The binder covers a largely acidic patch on a DUF4174 domain-containing protein from Roseobacteraceae, where a charged helix lies beside a loop bearing a tryptophan.

Target sequence: MSFKVLTTLVALQLAVAAPLAAQPADNALGGAASPAVPSTLQILDAADVDLDSYLWTKRVLVVFADTPADPRYIEQMRMLTDRPSDLLERDVIVVTDTAPSERTPPRRTLRPRGFALVLVDKDGGVKLRKPSPWSTREISRSIDKTPLRRDEIRERGGGTLGR

Starting design, a minibinder of 73 residues: SLSEKQKQAIEVIEKDRDKFPRSIRLLFRVAKRKIERGEFEEAKELIRKMSRPWTENPLAQEKFKELLEILSQ

Co-folded model of the target and the binder:
């Protein structure tokens, strides 16, 4: 099931919940009123992904390889699943593409060669493109250096950062 | 010194800002900066791209429409 379908399901859920009209949540796809912190990193198949549907809500980390047996792909996925919290905090979802012949929408847009780790920021800009695995700490550090992340922290922190 | 168009757009951005989700407030922060710099076409493109994730938030959609109208004057 593609993430586009997930977006549609959220819209249907909002229609079903019409009696309460609880729209002022901090999460565009649902209510931020949930006390539970998301505990699971989303990992989606590139065939089901429209990158533009995540604009301004998620950062998309795309892991490309020519085959699922690529040792760099295996190591990258192990790193991402071992320590997901830093990426979850930065609104990162993971998208995988290990079959070049499928010519998925992300592959057509990002045009990788072999193994590639590509980060698409919330503004749709590519902020990271690496030919080898990177740790979640390295990826997070790269995100934190962007002006968009600084703006995001200011919005979260209110007066402490906006002064 | 801001033009009347810039002042009008910024007023729309700031009205009830705290009632919107963080993702939309982030958009508004970036859009405001573009508007302050006179980058109106870039601000309009930013706002148009953002309508897709929030088609089911009528308050956000109304604000996006109002901003686009002002920026197109």
């Amino acid at each position: 099931m593609s993430f586009k379908v997930l977006t549609t399901l959220v819209a249907l859920q909002l229609a079903v919940a019409a009696p309460l009209a609880a729209q002022p949540a901090d999460n565009a796809l649902g209510g931020a009123a949930s006390p539970a912190v998301p505990s699971t990193l989303q990992i989606l198949d590139a065939a089901d992904v429209d990158l533009d549907s995540y604009l301004w809500t998620k950062r998309v980390l795309v892991v490309f390889a020519d085959t699922p047996a690529d040792p760099r792909y295996i190591e990258q996925m192990r790193m991402l699943t071992d320590r997901p919290s830093d990426l979850l905090e930065r609104d990162v979802i993971v998208v995988t593409d290990t079959a070049p012949s499928e010519r998925t929408p992300p592959r057509r847009t990002l045009r990788p060669r072999g193994f590639a780790l590509v980060l698409v920021d919330k503004d749709g800009g590519v902020k990271l493109r690496k030919p080898s695995p990177w740790s979640t700490r390295e990826i997070s550090r790269s995100i934190d250096k962007t002006p968009l992340r600084r703006d995001e922290i200011r919005e979260r922190g209110g007066g402490t950062l906006g002064r | 010194s801001l033009s009347e168009k810039q002042k009008q757009a910024i007023e729309v951005i700031e009205k009830d800002r705290d009632k919107f989700p963080r993702s939309i407030r982030l958009l508004f922060r970036v859009a405001k900066r573009k508007i302050e710099r006179g980058e109106f076409e870039e601000a309009k493109e930013l706002i148009r791209k953002m309508s897709r994730p929030w088609t089911e938030n009528p308050l956000a959609q109304e604000k996006f429409k109002e901003l686009l109208e002002i920026l197109s004057q």

The target's loop presents L55, W56 and T57, and its helix presents L148, D151, E152, R154, E155 and R156. Helix 2 of the binder spans both, while helix 3 lies against the loop. All structures and binding outcomes described here are computed, and none has been measured.

The first variant makes the change R22->E in helix 2, where the arginine sits near the target's similarly charged R156. Following this change, predicted binding is greatly enhanced, and E22 is carried forward. The binder shifts, and the glutamate forms a salt bridge with R156, although it lies near the target's acidic D91 and E152. Relief of the repulsion between two arginines probably contributes to the gain.

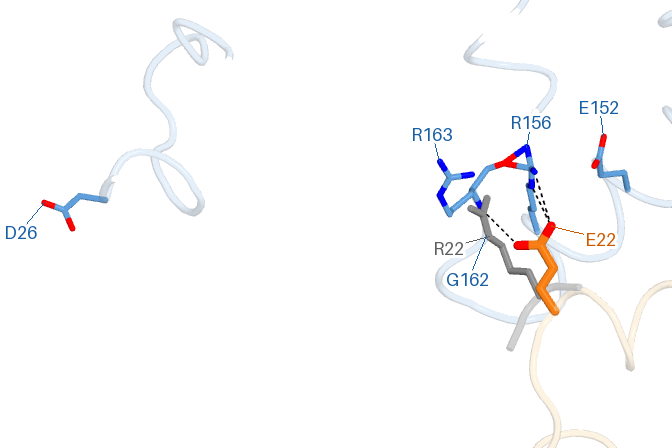
R22->E, with the old side chain in gray, the new one in orange and target residues, including E152 and R156, in blue. The close-ups each come from a single predicted structure, whose polar contacts are dashed; the description keeps to bonds found in a majority of the models.

R29->M replaces a helix 2 arginine that lies against the target's D151 and R154 and pairs with E155. This variant should bind far less avidly than the best design so far. Methionine touches the same three residues, but the salt bridge is gone and the binder moves, suggesting that packing cannot substitute for the charge.

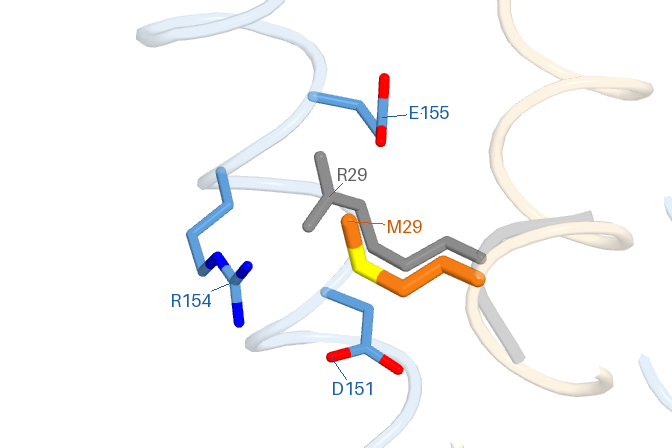
R29->M beside target residues D151, R154 and E155.

L26->H alters a helix 2 leucine nestled among the target's W56, L148, D151 and E152. The change seems to hurt predicted binding severely. The variant cannot be placed reliably on the target, so its contacts are unknown, but a polar ring plausibly suits the nonpolar surfaces of W56 and L148 poorly.

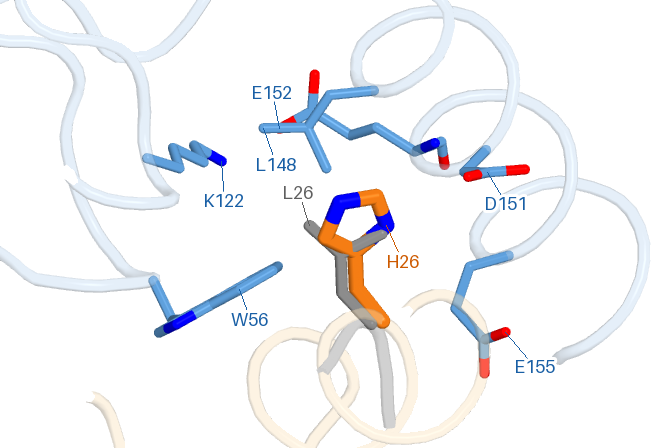
L26->H laid onto the earlier design's pose, with target residues including W56, L148, D151 and E152.

In helix 3, R52->Y exchanges an arginine that forms a salt bridge with the target's D52. Following the change, modelled binding is essentially unaltered, and the arginine stays. Tyrosine finds no lasting contact, which implies that this bridge contributes little.

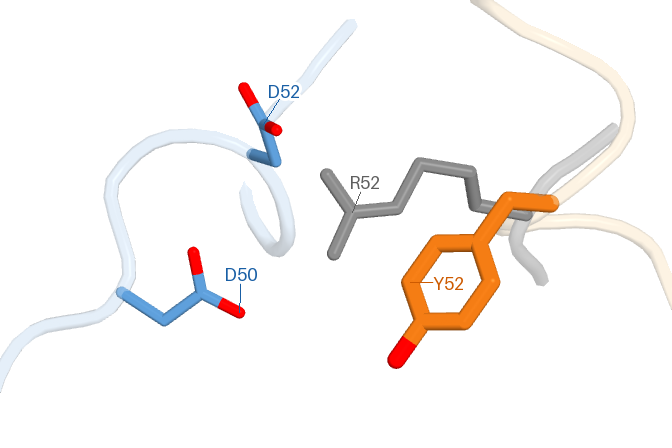
R52->Y near target residues D50 and D52.

R52->L puts an aliphatic side chain in place of the same partner of the target's D52. The variant should bind about as avidly as the best design so far, and it is not adopted. Leucine only grazes D52, again suggesting a dispensable ion pair.

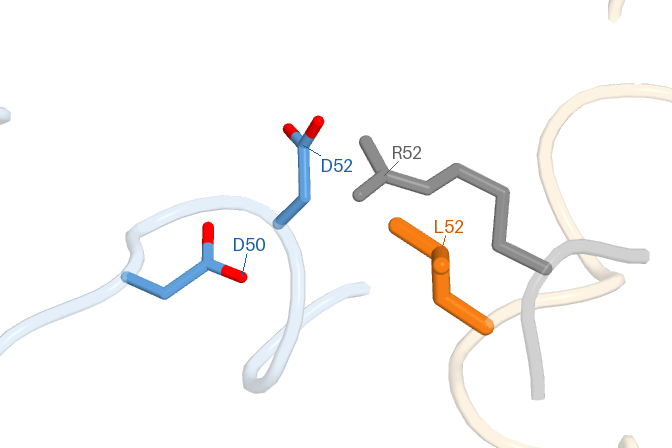
R52->L near target residues D50 and D52.

R17->Y changes a binder loop residue that forms a salt bridge with the target's E155. This seems to hurt computed binding badly. Tyrosine hydrogen-bonds to E155 and rests against it and the target's L161 as the binder shifts. Accommodating the bulky ring may cost more than losing the charge.

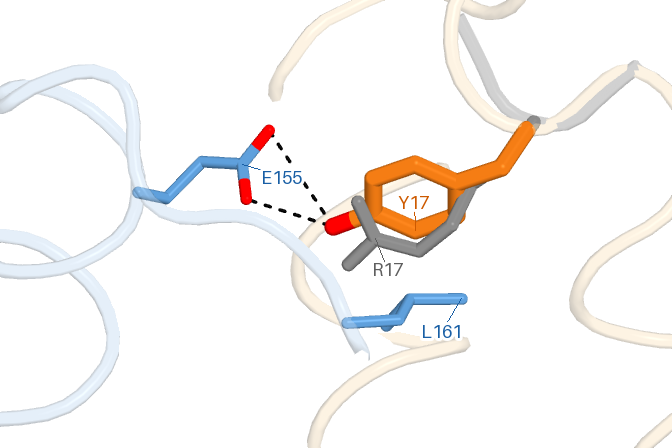
R17->Y with target residues E155 and L161, the old binder laid onto the new pose.

R25->N shortens a helix 2 side chain that lies along the target's E155 and pairs with its charge. Following this change, predicted binding is sharply reduced. No dependable model of the complex emerges, though asparagine presumably lacks both the reach and the charge to hold E155.

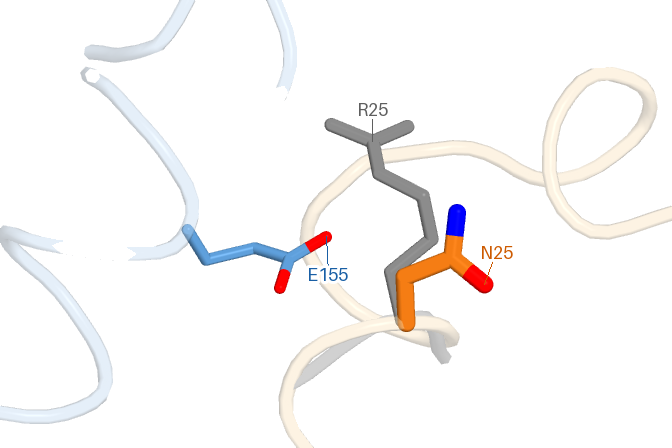
R25->N laid onto the earlier design's pose, with target residue E155.

S23->L enlarges a small helix 2 residue that rests on the target's W56 and T57. The variant should bind less avidly than the best design so far. In the shifted complex, leucine only brushes W56 and loses T57, so its shape may fit this loop poorly.

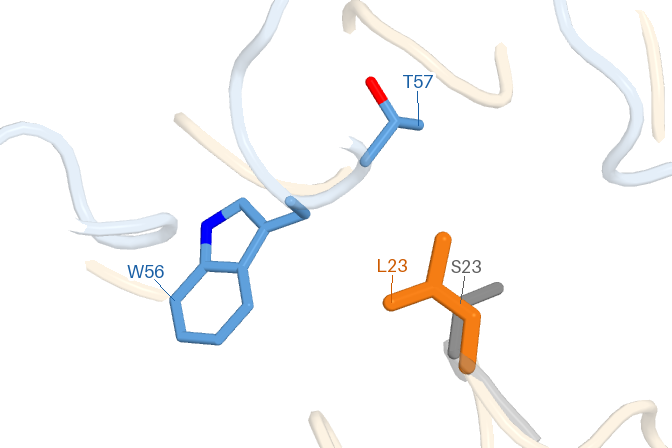
S23->L with target residues W56 and T57, the old binder laid onto the new pose.

P53->I replaces a helix 3 proline that has no consistent contact with the target. The change seems to help predicted binding, and I53 joins E22 in the best design so far. The binder adjusts its position and isoleucine settles against the target's D52. The gain could come from this added contact, from a more regular helix without proline, or from both.

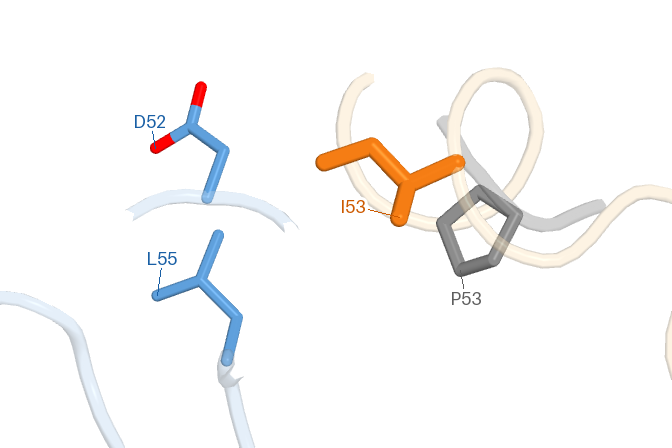
P53->I beside target residues D52 and L55.

L27->M concerns a helix 2 leucine in contact with the target's W56. Following the change, modelled binding is reduced. Methionine still touches W56 from a shifted position, so the contacts alone do not explain the loss, although its flexible chain may support the indole ring less firmly.

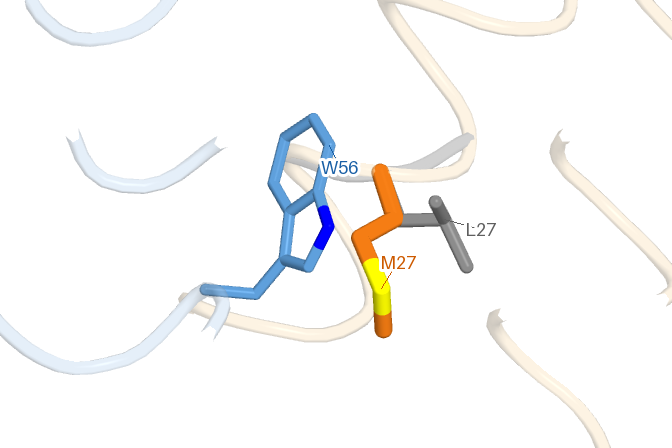
L27->M with target residue W56, the old binder laid onto the new pose.

L27->F swaps the same leucine on the target's W56 for an aromatic residue. This variant should bind more avidly than the best design so far, and F27 is kept. Phenylalanine maintains the contact, while the binder's L46 leaves W56 and its L26 reaches the target's E155. A broad, rigid ring probably complements the tryptophan better.

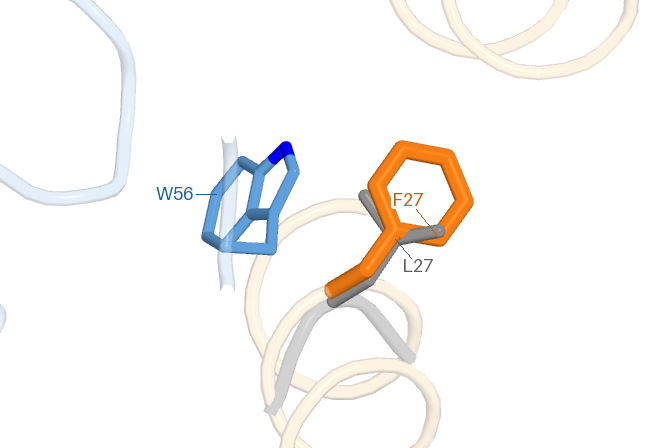
L27->F beside target residue W56.

S23->F brings a ring to the position where serine meets the target's W56 and T57. It seems to matter little for computed binding, and serine is retained. Phenylalanine touches both residues, which leucine did not, suggesting that keeping both contacts counts for more than size.

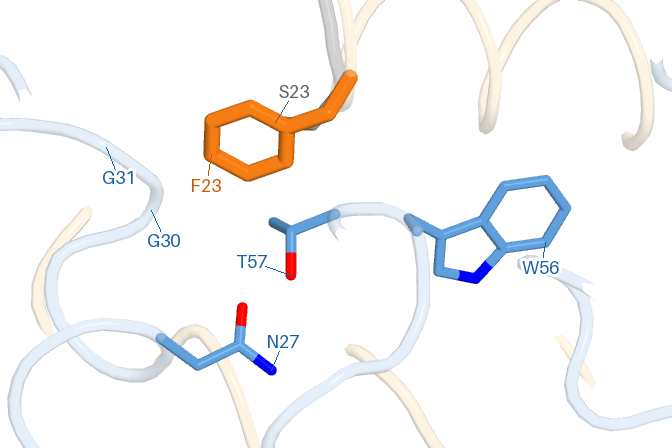
S23->F with target residues including W56 and T57, the old binder laid onto the new pose.

S23->P substitutes proline for that serine against the target's W56 and T57. Following this change, predicted binding is reduced. Proline keeps only W56, and as the binder moves, its R17 loses the target's E155 while its R29 gains a bridge to the target's D151. As with leucine, the loss of T57 and the accompanying displacement may be responsible.

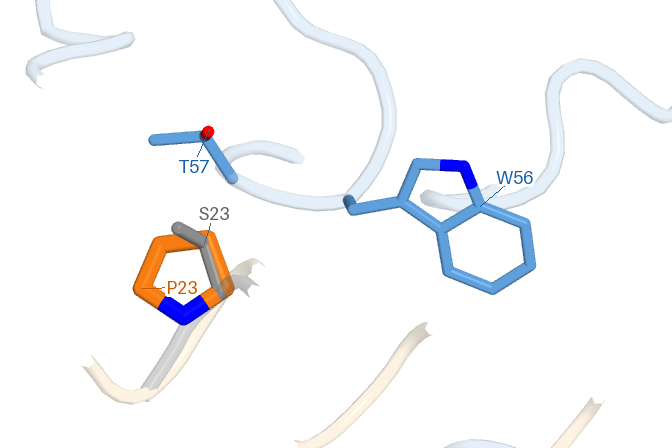
S23->P with target residues W56 and T57, the old binder laid onto the new pose.

E22->I removes the glutamate that pairs with the target's R156 and lies near its D91 and E152. The variant should bind about as avidly as the best design so far, which keeps E22. Isoleucine lies against the target's E155 and R156, giving up attraction and repulsion together. The earlier gain here therefore probably owes more to removing arginine than to adding a salt bridge.

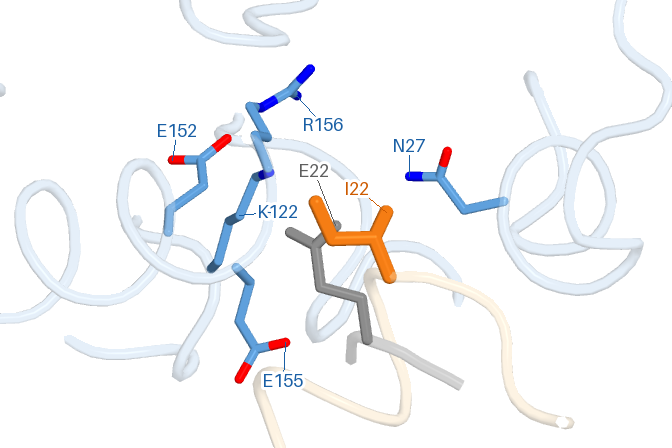
E22->I among target residues including E152, E155 and R156.

R29->H returns to the arginine that spans the target's D151, R154 and E155, pairing with E155 despite the nearby positive charge of R154. The change seems to hurt modelled binding. Histidine touches only D151, where it makes a hydrogen bond, and the binder shifts. That bond may partly offset the lost salt bridge.

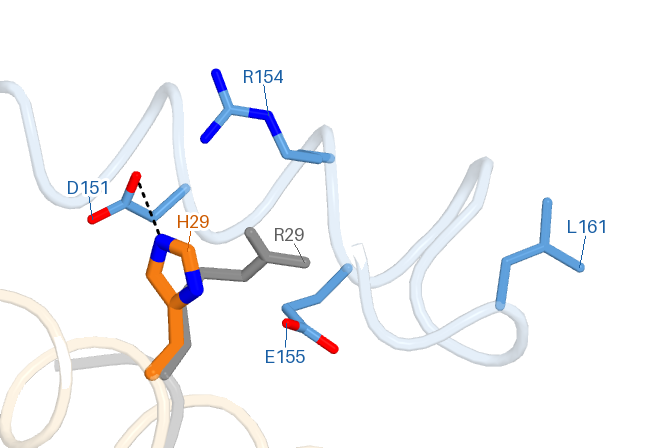
R29->H near target residues D151, R154, E155 and L161.

R17->N places a small amide where the binder's loop arginine pairs with the target's E155. Following the change, predicted binding is about the same, and R17 remains. Asparagine loses the bridge and merely skims the target's L161. The bridge thus appears expendable, which points to the ring as the likelier problem with tyrosine.

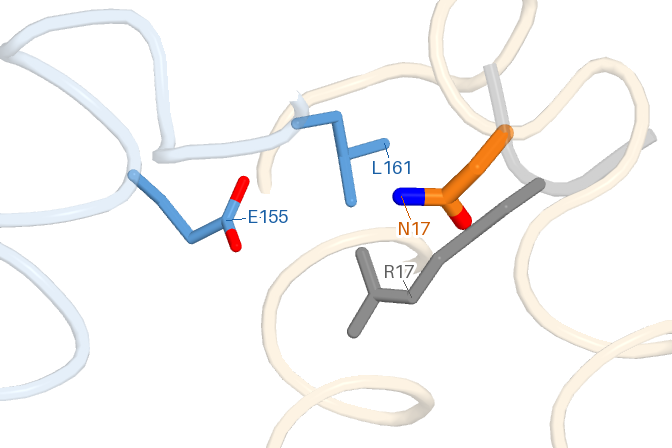
R17->N near target residues E155 and L161.

F27->I trades the ring lying on the target's W56 for a beta-branched side chain. The variant should bind far less avidly than the best design so far. Isoleucine still touches W56, but the binder moves: its P21 and S23 meet the target's D26, its S23 leaves the target's T57, and its K49 loses a bridge to the target's D52. Branching near the backbone may prevent helix 2 from seating as before.

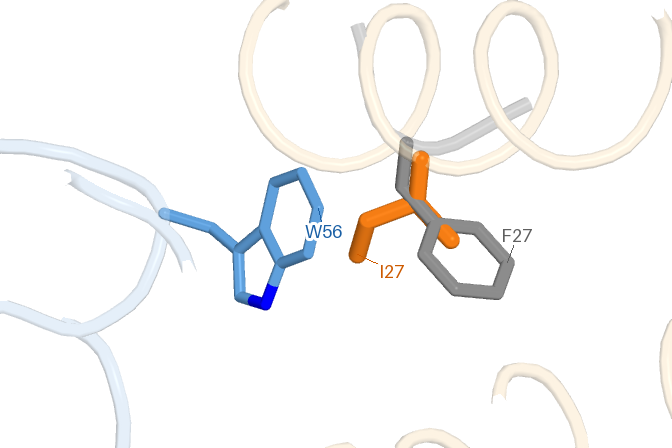
F27->I with target residue W56, the old binder laid onto the new pose.

R29->E reverses the charge of the arginine that pairs with the target's E155 and touches its D151 and R154. This seems to hurt predicted binding greatly. In a shifted complex, glutamate forms a salt bridge with R154 but sits close to D151 and E155, and repulsion from the two acids probably outweighs the new pair.

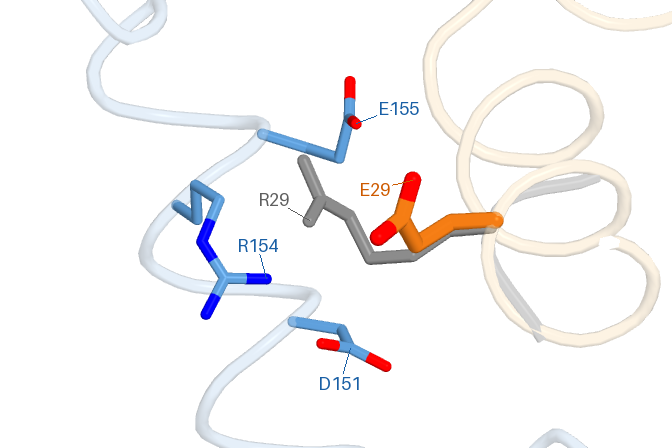
R29->E with target residues D151, R154 and E155, the old binder laid onto the new pose.

The best design overall combines R22->E, L27->F and P53->I. Its interface is modelled with confidence, and it is predicted to bind far better than the starting design.

Final sequence: SLSEKQKQAIEVIEKDRDKFPESIRLFFRVAKRKIERGEFEEAKELIRKMSRIWTENPLAQEKFKELLEILSQ

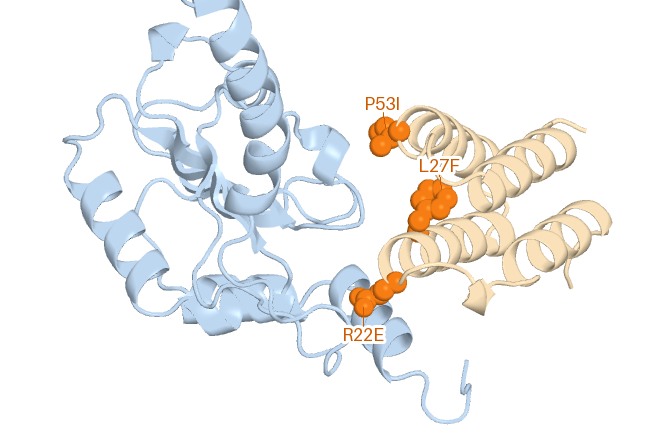
The final complex, with the target in pale blue, the binder in pale orange and the side chains that differ from the start as orange spheres.

The predictions favor a binder that surrounds the target's W56 with nonpolar side chains and meets its acidic helix with long, positive ones. On the binder, L26 links these two surfaces, phenylalanine is the best residue tried at 27, and V30, M50 and W54 complete the packing around the tryptophan. Arginines at binder positions 25 and 29 hold the target's E155, and isoleucine is preferred to proline at 53. Position 22 accepts glutamate or isoleucine, and position 23 accepts serine or phenylalanine, both of which reach the target's T57. The salt bridges from binder positions 17 and 52 appear optional.

The predictions disfavor a positive charge at binder position 22, beside the target's R156, and every tested replacement of arginine at 25 or 29. They also argue against tyrosine at 17, leucine or proline at 23, histidine at 26, and methionine or especially isoleucine at 27.